Exploring a nanobody's interface with an ABM domain protein

The starting design is a nanobody (VHH) of 122 residues: QVQLQESGGGLVQAGGSLRLSCAASGNLLNVWLTGWYRQAPGKEREFVAGIFGDGSLLYADSVKGRFTISRDNAKNTVYLQMNSLKPEDTAVYYCAVIKFKGPNSLDDERYWGQGTQVTVSS

Its target is an ABM domain-containing protein from Actinomycetes: MKVMTEVSAIVEPGQEADLLDGFRRLLAEPRPDGLERTELLRGRDGAWRVQTLWRDQVALDQMRAAPEPPAAPRLFRQVGADPVLEVFRVEASTTDET

Predicted structure:
């Protein structure tokens, strides 16, 4: 069962370029095992989200047990934002193979 | 706020066994994971094995089948039984406690012991 994490925050306009730059730097680093997809999303009124698809709960737990702090919350805090986390099980997807 | 005391390290020949202990004290509310990490010379610290608050277990691939983590809740002590040791297992082993306020908490508190040396000779 795949799991999605969503880390979201309100980001001040003067910090948005630094946020995007920081995310691009994270994409250049080695990918954690079991990370299938990660995206930085821009919404309205300063809303931003990092959504990450994990192969299963074990992959997410392995990332959270790593000695280093998780990257997505750190990204937002580095630009002065106050992120929140939601965790979802993926119950259905259009990318499932038959 | 959490104190951790490791013991059981030492020198052992390849193929041998060791049992590490980690006694925890202090504020043990909201522990998400109690586990073992290791750091070999010139390498980054890595996760070895852990027990979650619900009793489920997690092992690094490099130790699956050789190491067993267990817990004695009455003593607040976690053990790492290390069998079939290889020279590659040589490292300082650290006990750690990770606390989260809830399943969706972004903030953890990480507490580390001082470490115990494990040396595996060929």
């Amino acid at each position: 069962m795949k799991v999605m994490t969503e880390v979201s925050a309100i980001v001040e306009p003067g910090q948005e370029a630094d946020l995007l730059d920081g995310f691009r730097r994270l994409l250049a680093e080695p990918r954690p095992d079991g990370l299938e997809r990660t995206e930085l999303l821009r919404g309205r009124d300063g809303a931003w989200r990092v959504q990450t698809l994990w192969r299963d709960q074990v992959a997410l737990d392995q990332m959270r047990a790593a000695p280093e702090p998780p990257a997505a919350p750190r990204l937002f805090r580095q630009v002065g934002a106050d992120p929140v986390l939601e965790v979802f099980r993926v119950e259905a997807s259009t990318t499932d193979e038959t | 706020q959490v104190q951790l005391q490791e013991s059981g390290g030492g020198l052992v020949q390849a193929g041998g066994s060791l049992r590490l202990s980690c006694a925890a004290s202090g504020n043990l509310l909201n522990v998400w994971l109690t586990g073992w990490y290791r750091q070999a010379p010139g390498k980054e610290r890595e996760f070895v094995a852990g027990i979650f608050g619900d009793g489920s277990l997690l092992y690094a691939d490099s130790v699956k089948g050789r190491f067993t983590i267990s817990r004695d809740n009455a003593k607040n002590t976690v053990y790492l039984q290390m069998n079939s040791l290889k020279p590659e297992d040589t490292a300082v082993y650290y006990c750690a406690v990770i606390k989260f306020k809830g399943p969706n908490s972004l903030d953890d508190e990480r507490y580390w012991g001082q470490g115990t040396q494990v040396t595996v000779s060929s």

Numbering runs sequentially along each chain, without an antibody scheme. All structures and outcomes come from computation, so experiments could tell a different story.

The nanobody gathers W32, Y37, F47, F52, L58 and F100 around a target helix bearing D61, Q62, R64 and A65. Its framework also touches P67 in the following target loop. From CDR3, S105 hydrogen-bonds to the target's R64, and R110 to the backbone of R64, A66 and P67. The binder's L106 rests against the target's P73, P83, V84 and L85, while its D107 forms a salt bridge with the target's R77. Each candidate is built from, and compared with, the best design so far, called the current lead.

Problem: What does D107L do in the binder's CDR3?

Solution: The candidate ranks far worse. Aspartate pairs with R77 on a target helix, whereas leucine has no charge to offer, and no reliable binding arrangement emerges. The salt bridge may help anchor the loop. The starting design stays in place.

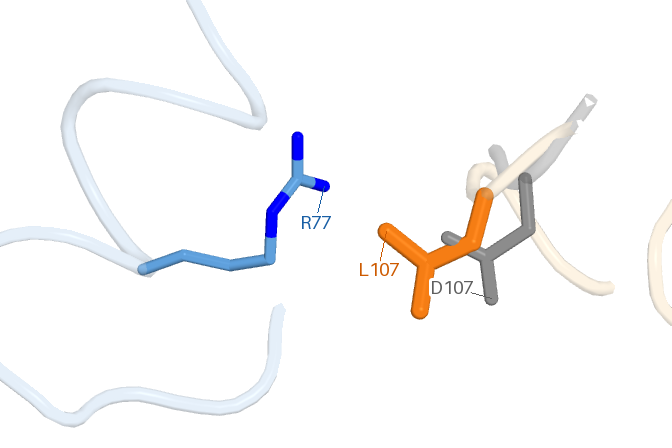
D107L beside the target's R77, with the old side chain gray, the new one orange and target residues blue. Only one of the repeated predictions is pictured each time, with dashes for its possible hydrogen bonds; the text follows the consensus of the predictions, so the two can differ.

Problem: How does the neighboring substitution L106V fare?

Solution: It is computed to be favorable and becomes the current lead. Valine touches the same target residues as leucine: P73, P83, V84 and L85. The contacts alone do not explain the gain, though a shorter, less flexible side chain may fit this nonpolar patch more comfortably.

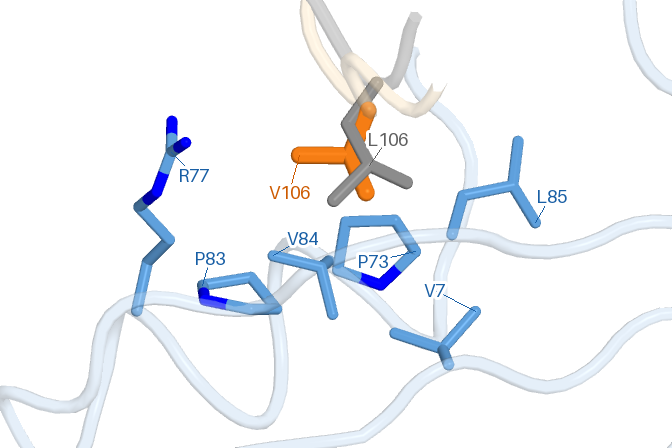
L106V with the target's V7, P73, R77, P83, V84 and L85.

Problem: What follows from reversing a binder charge with D107R?

Solution: A much weaker binder is expected, and the substitution is dropped. An arginine now stands where aspartate paired with the target's R77, and the complex cannot be modelled with confidence. Loss of the bridge is a likely cause, perhaps compounded by repulsion.

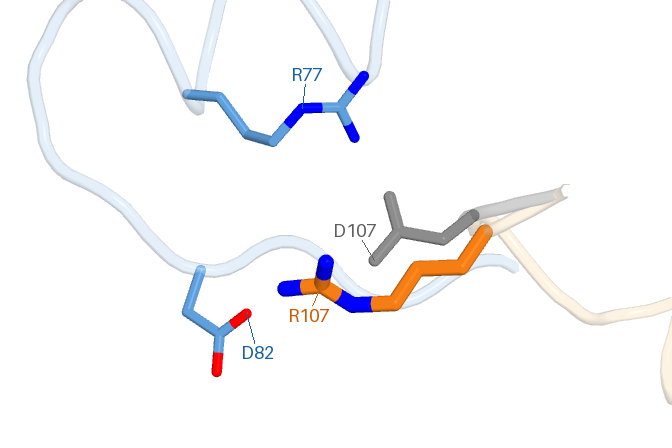
D107R with the target's R77 and D82.

Problem: How does L58F in CDR2 compare with the current lead?

Solution: It ranks worse and is set aside. Leucine lies against the target's D61 and Q62, while phenylalanine keeps Q62 but trades D61 for the target's V58. Elsewhere, the binder's L33 replaces W32 against A65, and its N104 gains a hydrogen bond to the target's L85 backbone. The ring may be too bulky to sit well on this helix.

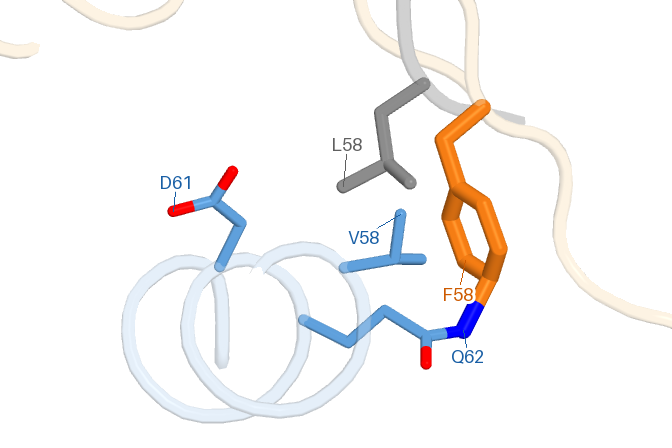
L58F with the target's V58, D61 and Q62.

Problem: What happens with L33I+F100L+R110L, spanning CDR1 and CDR3?

Solution: The combination is far inferior by the score and is not kept. In the current lead, L33 grazes the target's A65, F100 leans on R64, and R110 bonds to the backbone of R64, A66 and P67. The candidate has no dependable pose. Leucine cannot make arginine's side-chain hydrogen bonds, but the blame cannot be assigned to one substitution.

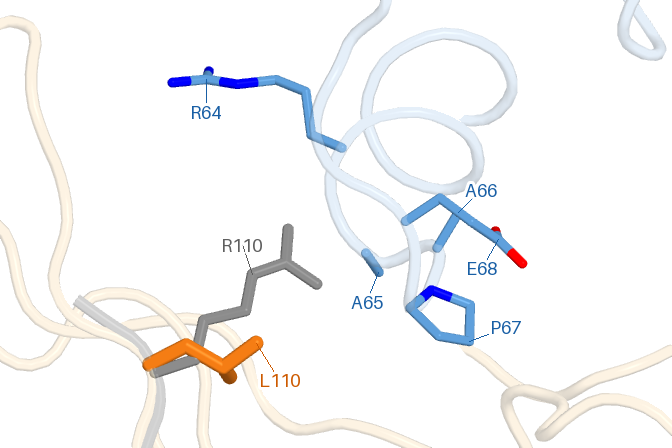
R110L, laid onto the lead's pose, with the target's R64, A65, A66, P67 and E68.

Problem: What is the effect of adding a hydroxyl in CDR3 with F100Y?

Solution: The substitution is expected to reduce affinity, so the lead is unchanged. Phenylalanine packs against the target's R64, but tyrosine only brushes it. The binder's L33 gains contact with the target's A65, which apparently does not compensate in this setting.

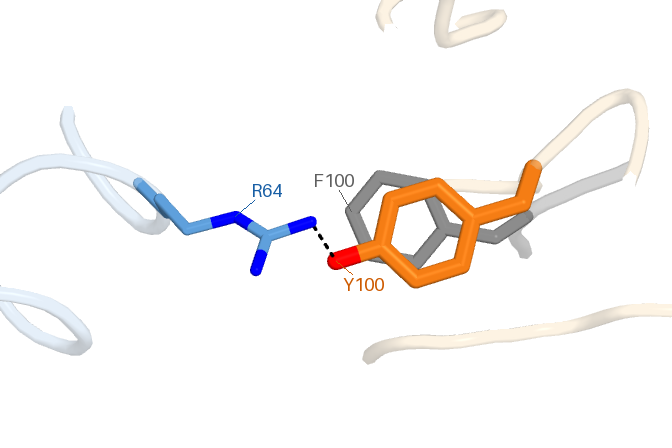
F100Y beside the target's R64.

Problem: Where does L33V in CDR1 leave the design?

Solution: This candidate is computed to be unfavorable and is discarded. Leucine's light touch on the target's A65 disappears with valine. The binder's W32 also loses A65 and F100 loses R64, although D108 gains a salt bridge with R64 and W112 reaches P67. Shortening this side chain seems to disturb how its neighbors meet the helix.

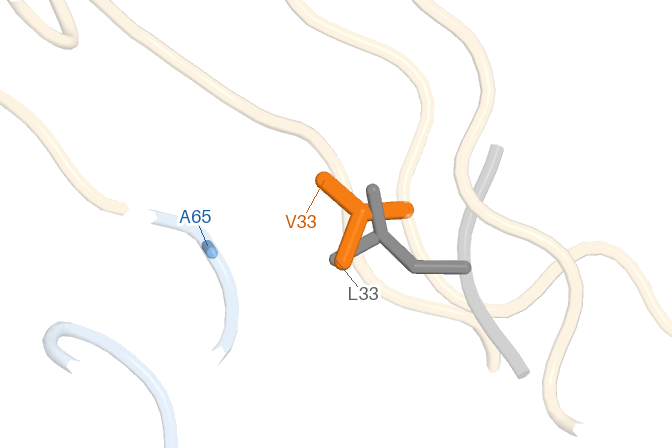
L33V beside the target's A65.

Problem: How does the binder respond to W32H+N104I+V106M?

Solution: It ranks far below the current lead, which stands. Beforehand, W32 covers the target's D61, R64 and A65, N104 skims L85 and E86, and V106 occupies the patch around P73 and V84. Afterward, no convincing pose is found. A smaller ring, a lost amide or a longer side chain could each be responsible.

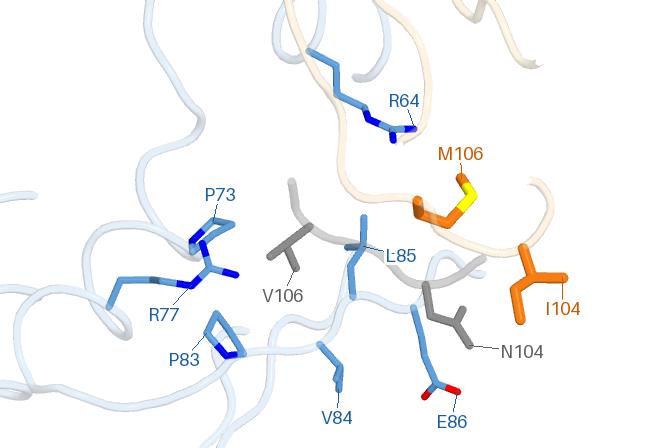
V106M and N104I, laid onto the lead's pose, with the target's R64, P73, R77, P83, V84, L85 and E86.

Problem: What does F52R do in CDR2, opposite the target's D61?

Solution: A weaker binder is predicted, and arginine is not adopted. It keeps phenylalanine's packing against D61 and adds a salt bridge, while the binder's Y59 gains a backbone hydrogen bond to the target's Q62. These gains do not account for the result. Possibly the cost of desolvating and ordering a long, charged side chain outweighs them.

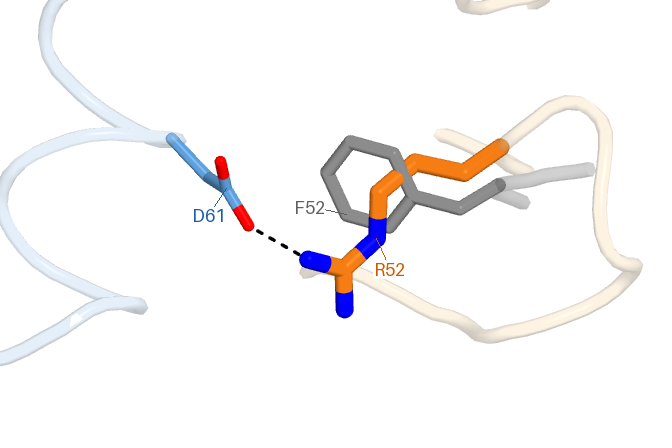
F52R beside the target's D61.

Problem: How does the CDR3 substitution D107Y turn out?

Solution: It is computed to be strongly unfavorable and is rejected. Tyrosine can hydrogen-bond, but it cannot reproduce aspartate's charge pairing with the target's R77, and the binder's placement becomes uncertain. Nonpolar, positive and aromatic replacements all behave this way, suggesting that the acid itself matters.

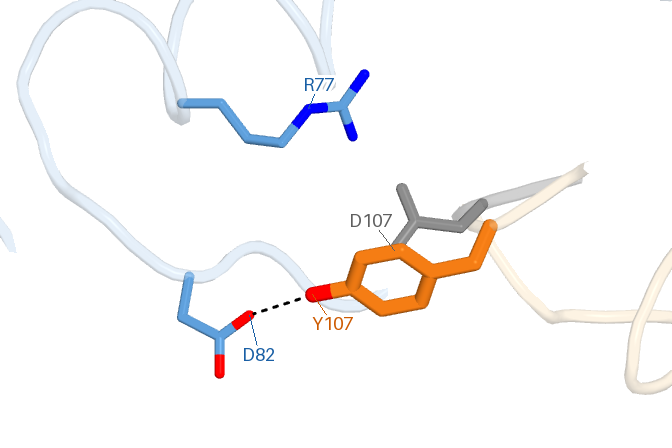
D107Y with the target's R77 and D82.

Problem: What comes of L58Y in the binder's CDR2?

Solution: Affinity is expected to fall sharply, so leucine stays. In place of its packing on the target's D61 and Q62, there is no trustworthy pose to inspect. Together with the phenylalanine result, this suggests that the position accommodates aromatic rings poorly.

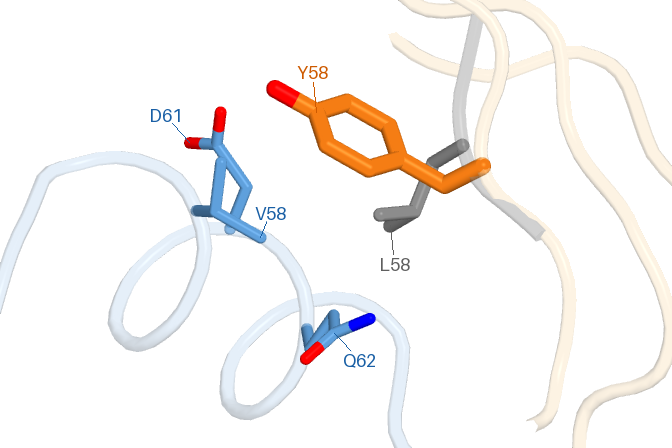
L58Y with the target's V58, D61 and Q62.

Problem: What does shrinking a CDR2 side chain with F52T do?

Solution: The candidate ranks better and takes over as the current lead. Threonine only grazes the target's D61, where phenylalanine packs against it. The binder's Y59 gains a backbone hydrogen bond to Q62, while R45 loses P67 and L58 loses Q62. That bond also appears with arginine, so it cannot be the whole explanation. A small, neutral side chain may let CDR2 settle more easily.

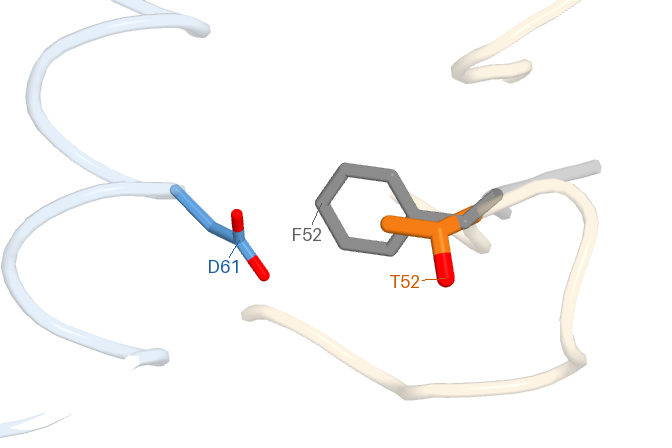
F52T beside the target's D61.

Problem: How does G53S+D54S+F100Y, across CDR2 and CDR3, compare?

Solution: The trio is expected to enhance affinity, and all three substitutions are carried forward. Binder positions 53 and 54 make no lasting target contact before or after, and tyrosine again loosens the contact with the target's R64. However, the binder's L33 now packs on A65, T52 on D61 and L58 on Q62. The serines may reshape CDR2, but no substitution can be credited individually. F100Y alone is unfavorable in an earlier lead, so context may matter.

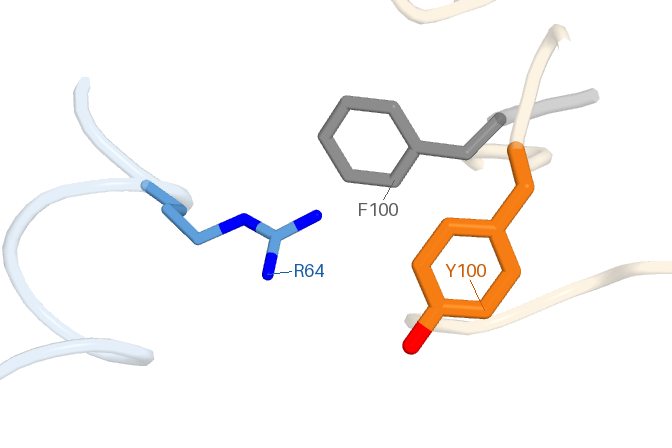
F100Y beside the target's R64.

Problem: What is the result of K101P+S105A+R110W in CDR3?

Solution: This candidate ranks much worse and goes no further. Binder position 101 stays clear of the target, and position 105 loses its faint contact with L85. Tryptophan lies against the target's A66 and P67, replacing arginine's hydrogen bonds to the R64 and A66 backbone. The binder's D108 gains a salt bridge with R64, but N104 loses the bonds it makes to the L85 backbone in the current lead. Packing seems a poor exchange for those bonds, though the causes are entangled.

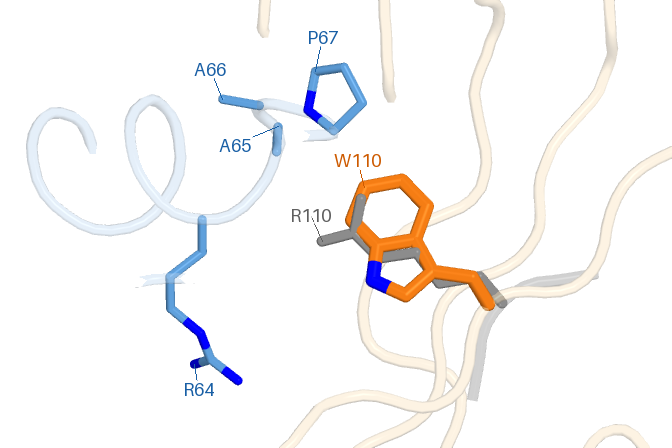
R110W with the target's R64, A65, A66 and P67.

Problem: What does K101P do by itself?

Solution: It is markedly inferior by the score, and lysine is retained. Neither side chain has a steady target contact, yet the binder's N104 again loses its hydrogen bonds to the target's L85. Proline restricts the backbone and may bend CDR3 away from that strand.

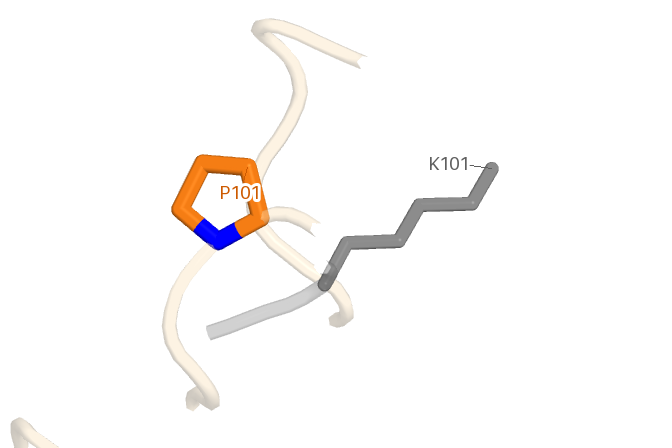
K101P, with no target residue near enough to be drawn.

Problem: How does the single CDR3 substitution R110I fare?

Solution: It is expected to be a far weaker binder and is not kept. Arginine's bonds to the target's R64 and A66 backbone vanish, and isoleucine makes no lasting contact. A new salt bridge from the binder's D108 to R64 does not make up the difference. This end of the helix seems to need a long hydrogen-bond donor.

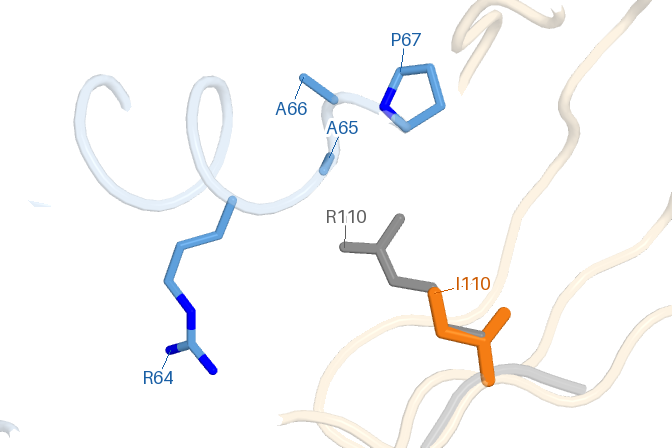
R110I with the target's R64, A65, A66 and P67.

Problem: What happens when S105A removes a hydroxyl from CDR3?

Solution: The substitution is computed to be highly unfavorable, leaving the lead as it is. Serine only brushes the target's L85, whereas alanine's backbone bonds to R64, and the binder's R110 gains a bond to the P67 backbone. Meanwhile, T52 loses its packing on D61 and N104 loses its bonds to L85. Serine may help hold the loop in the shape that reaches the strand.

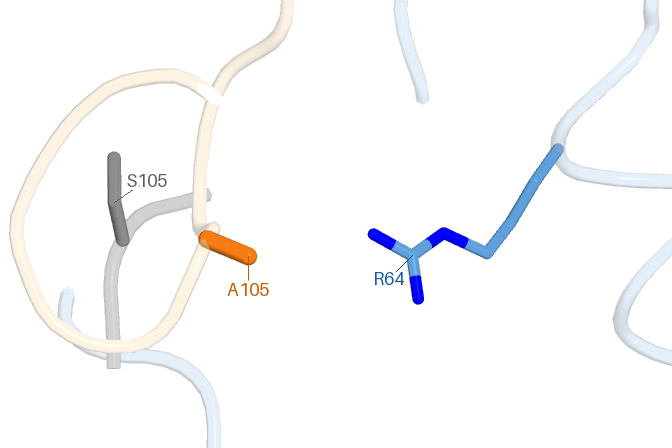
S105A beside the target's R64.

The best design overall carries F52T+G53S+D54S+F100Y+L106V. It ranks far better than the start, and its predicted interface is moderately confident.

Its sequence is: QVQLQESGGGLVQAGGSLRLSCAASGNLLNVWLTGWYRQAPGKEREFVAGITSSGSLLYADSVKGRFTISRDNAKNTVYLQMNSLKPEDTAVYYCAVIKYKGPNSVDDERYWGQGTQVTVSS

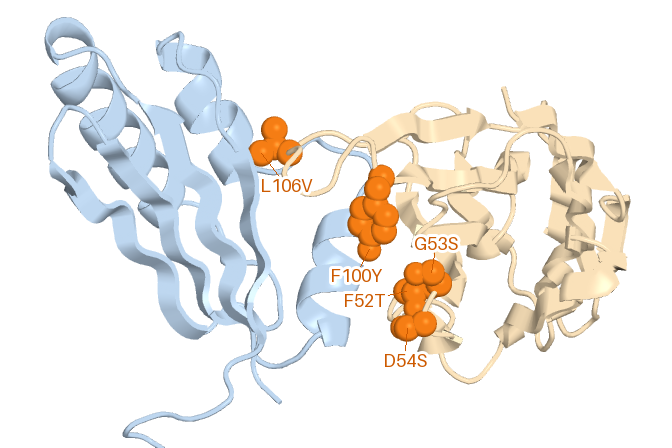
The final complex, with the target pale blue, the binder pale orange and side chains that differ from the start as orange spheres.

The predictions favor a binder whose CDR3 combines polar anchors with compact packing. That means aspartate at 107 for the target's R77, arginine at 110 for the backbone of R64 and A66, and valine at 106 for P73, P83, V84 and L85. The binder's N104 bonds to the L85 backbone, apparently supported by K101 and S105.

Along the target's D61 to A65 helix, the modelled interface rests on the binder's W32, L33, Y37, F47 and Y59, with a small threonine preferred at 52 and leucine at 58. S53, S54 and Y100 are supported only as a group. The binder's E44 sits near the like-charged target residue E68, a possible liability that remains untested.

The predictions argue against removing the charges at binder positions 107 and 110, and against aromatic rings at 58, valine at 33, arginine at 52, proline at 101 and alanine at 105. They favor keeping CDR3 against the target's strand, even when a substitution offers new contacts elsewhere.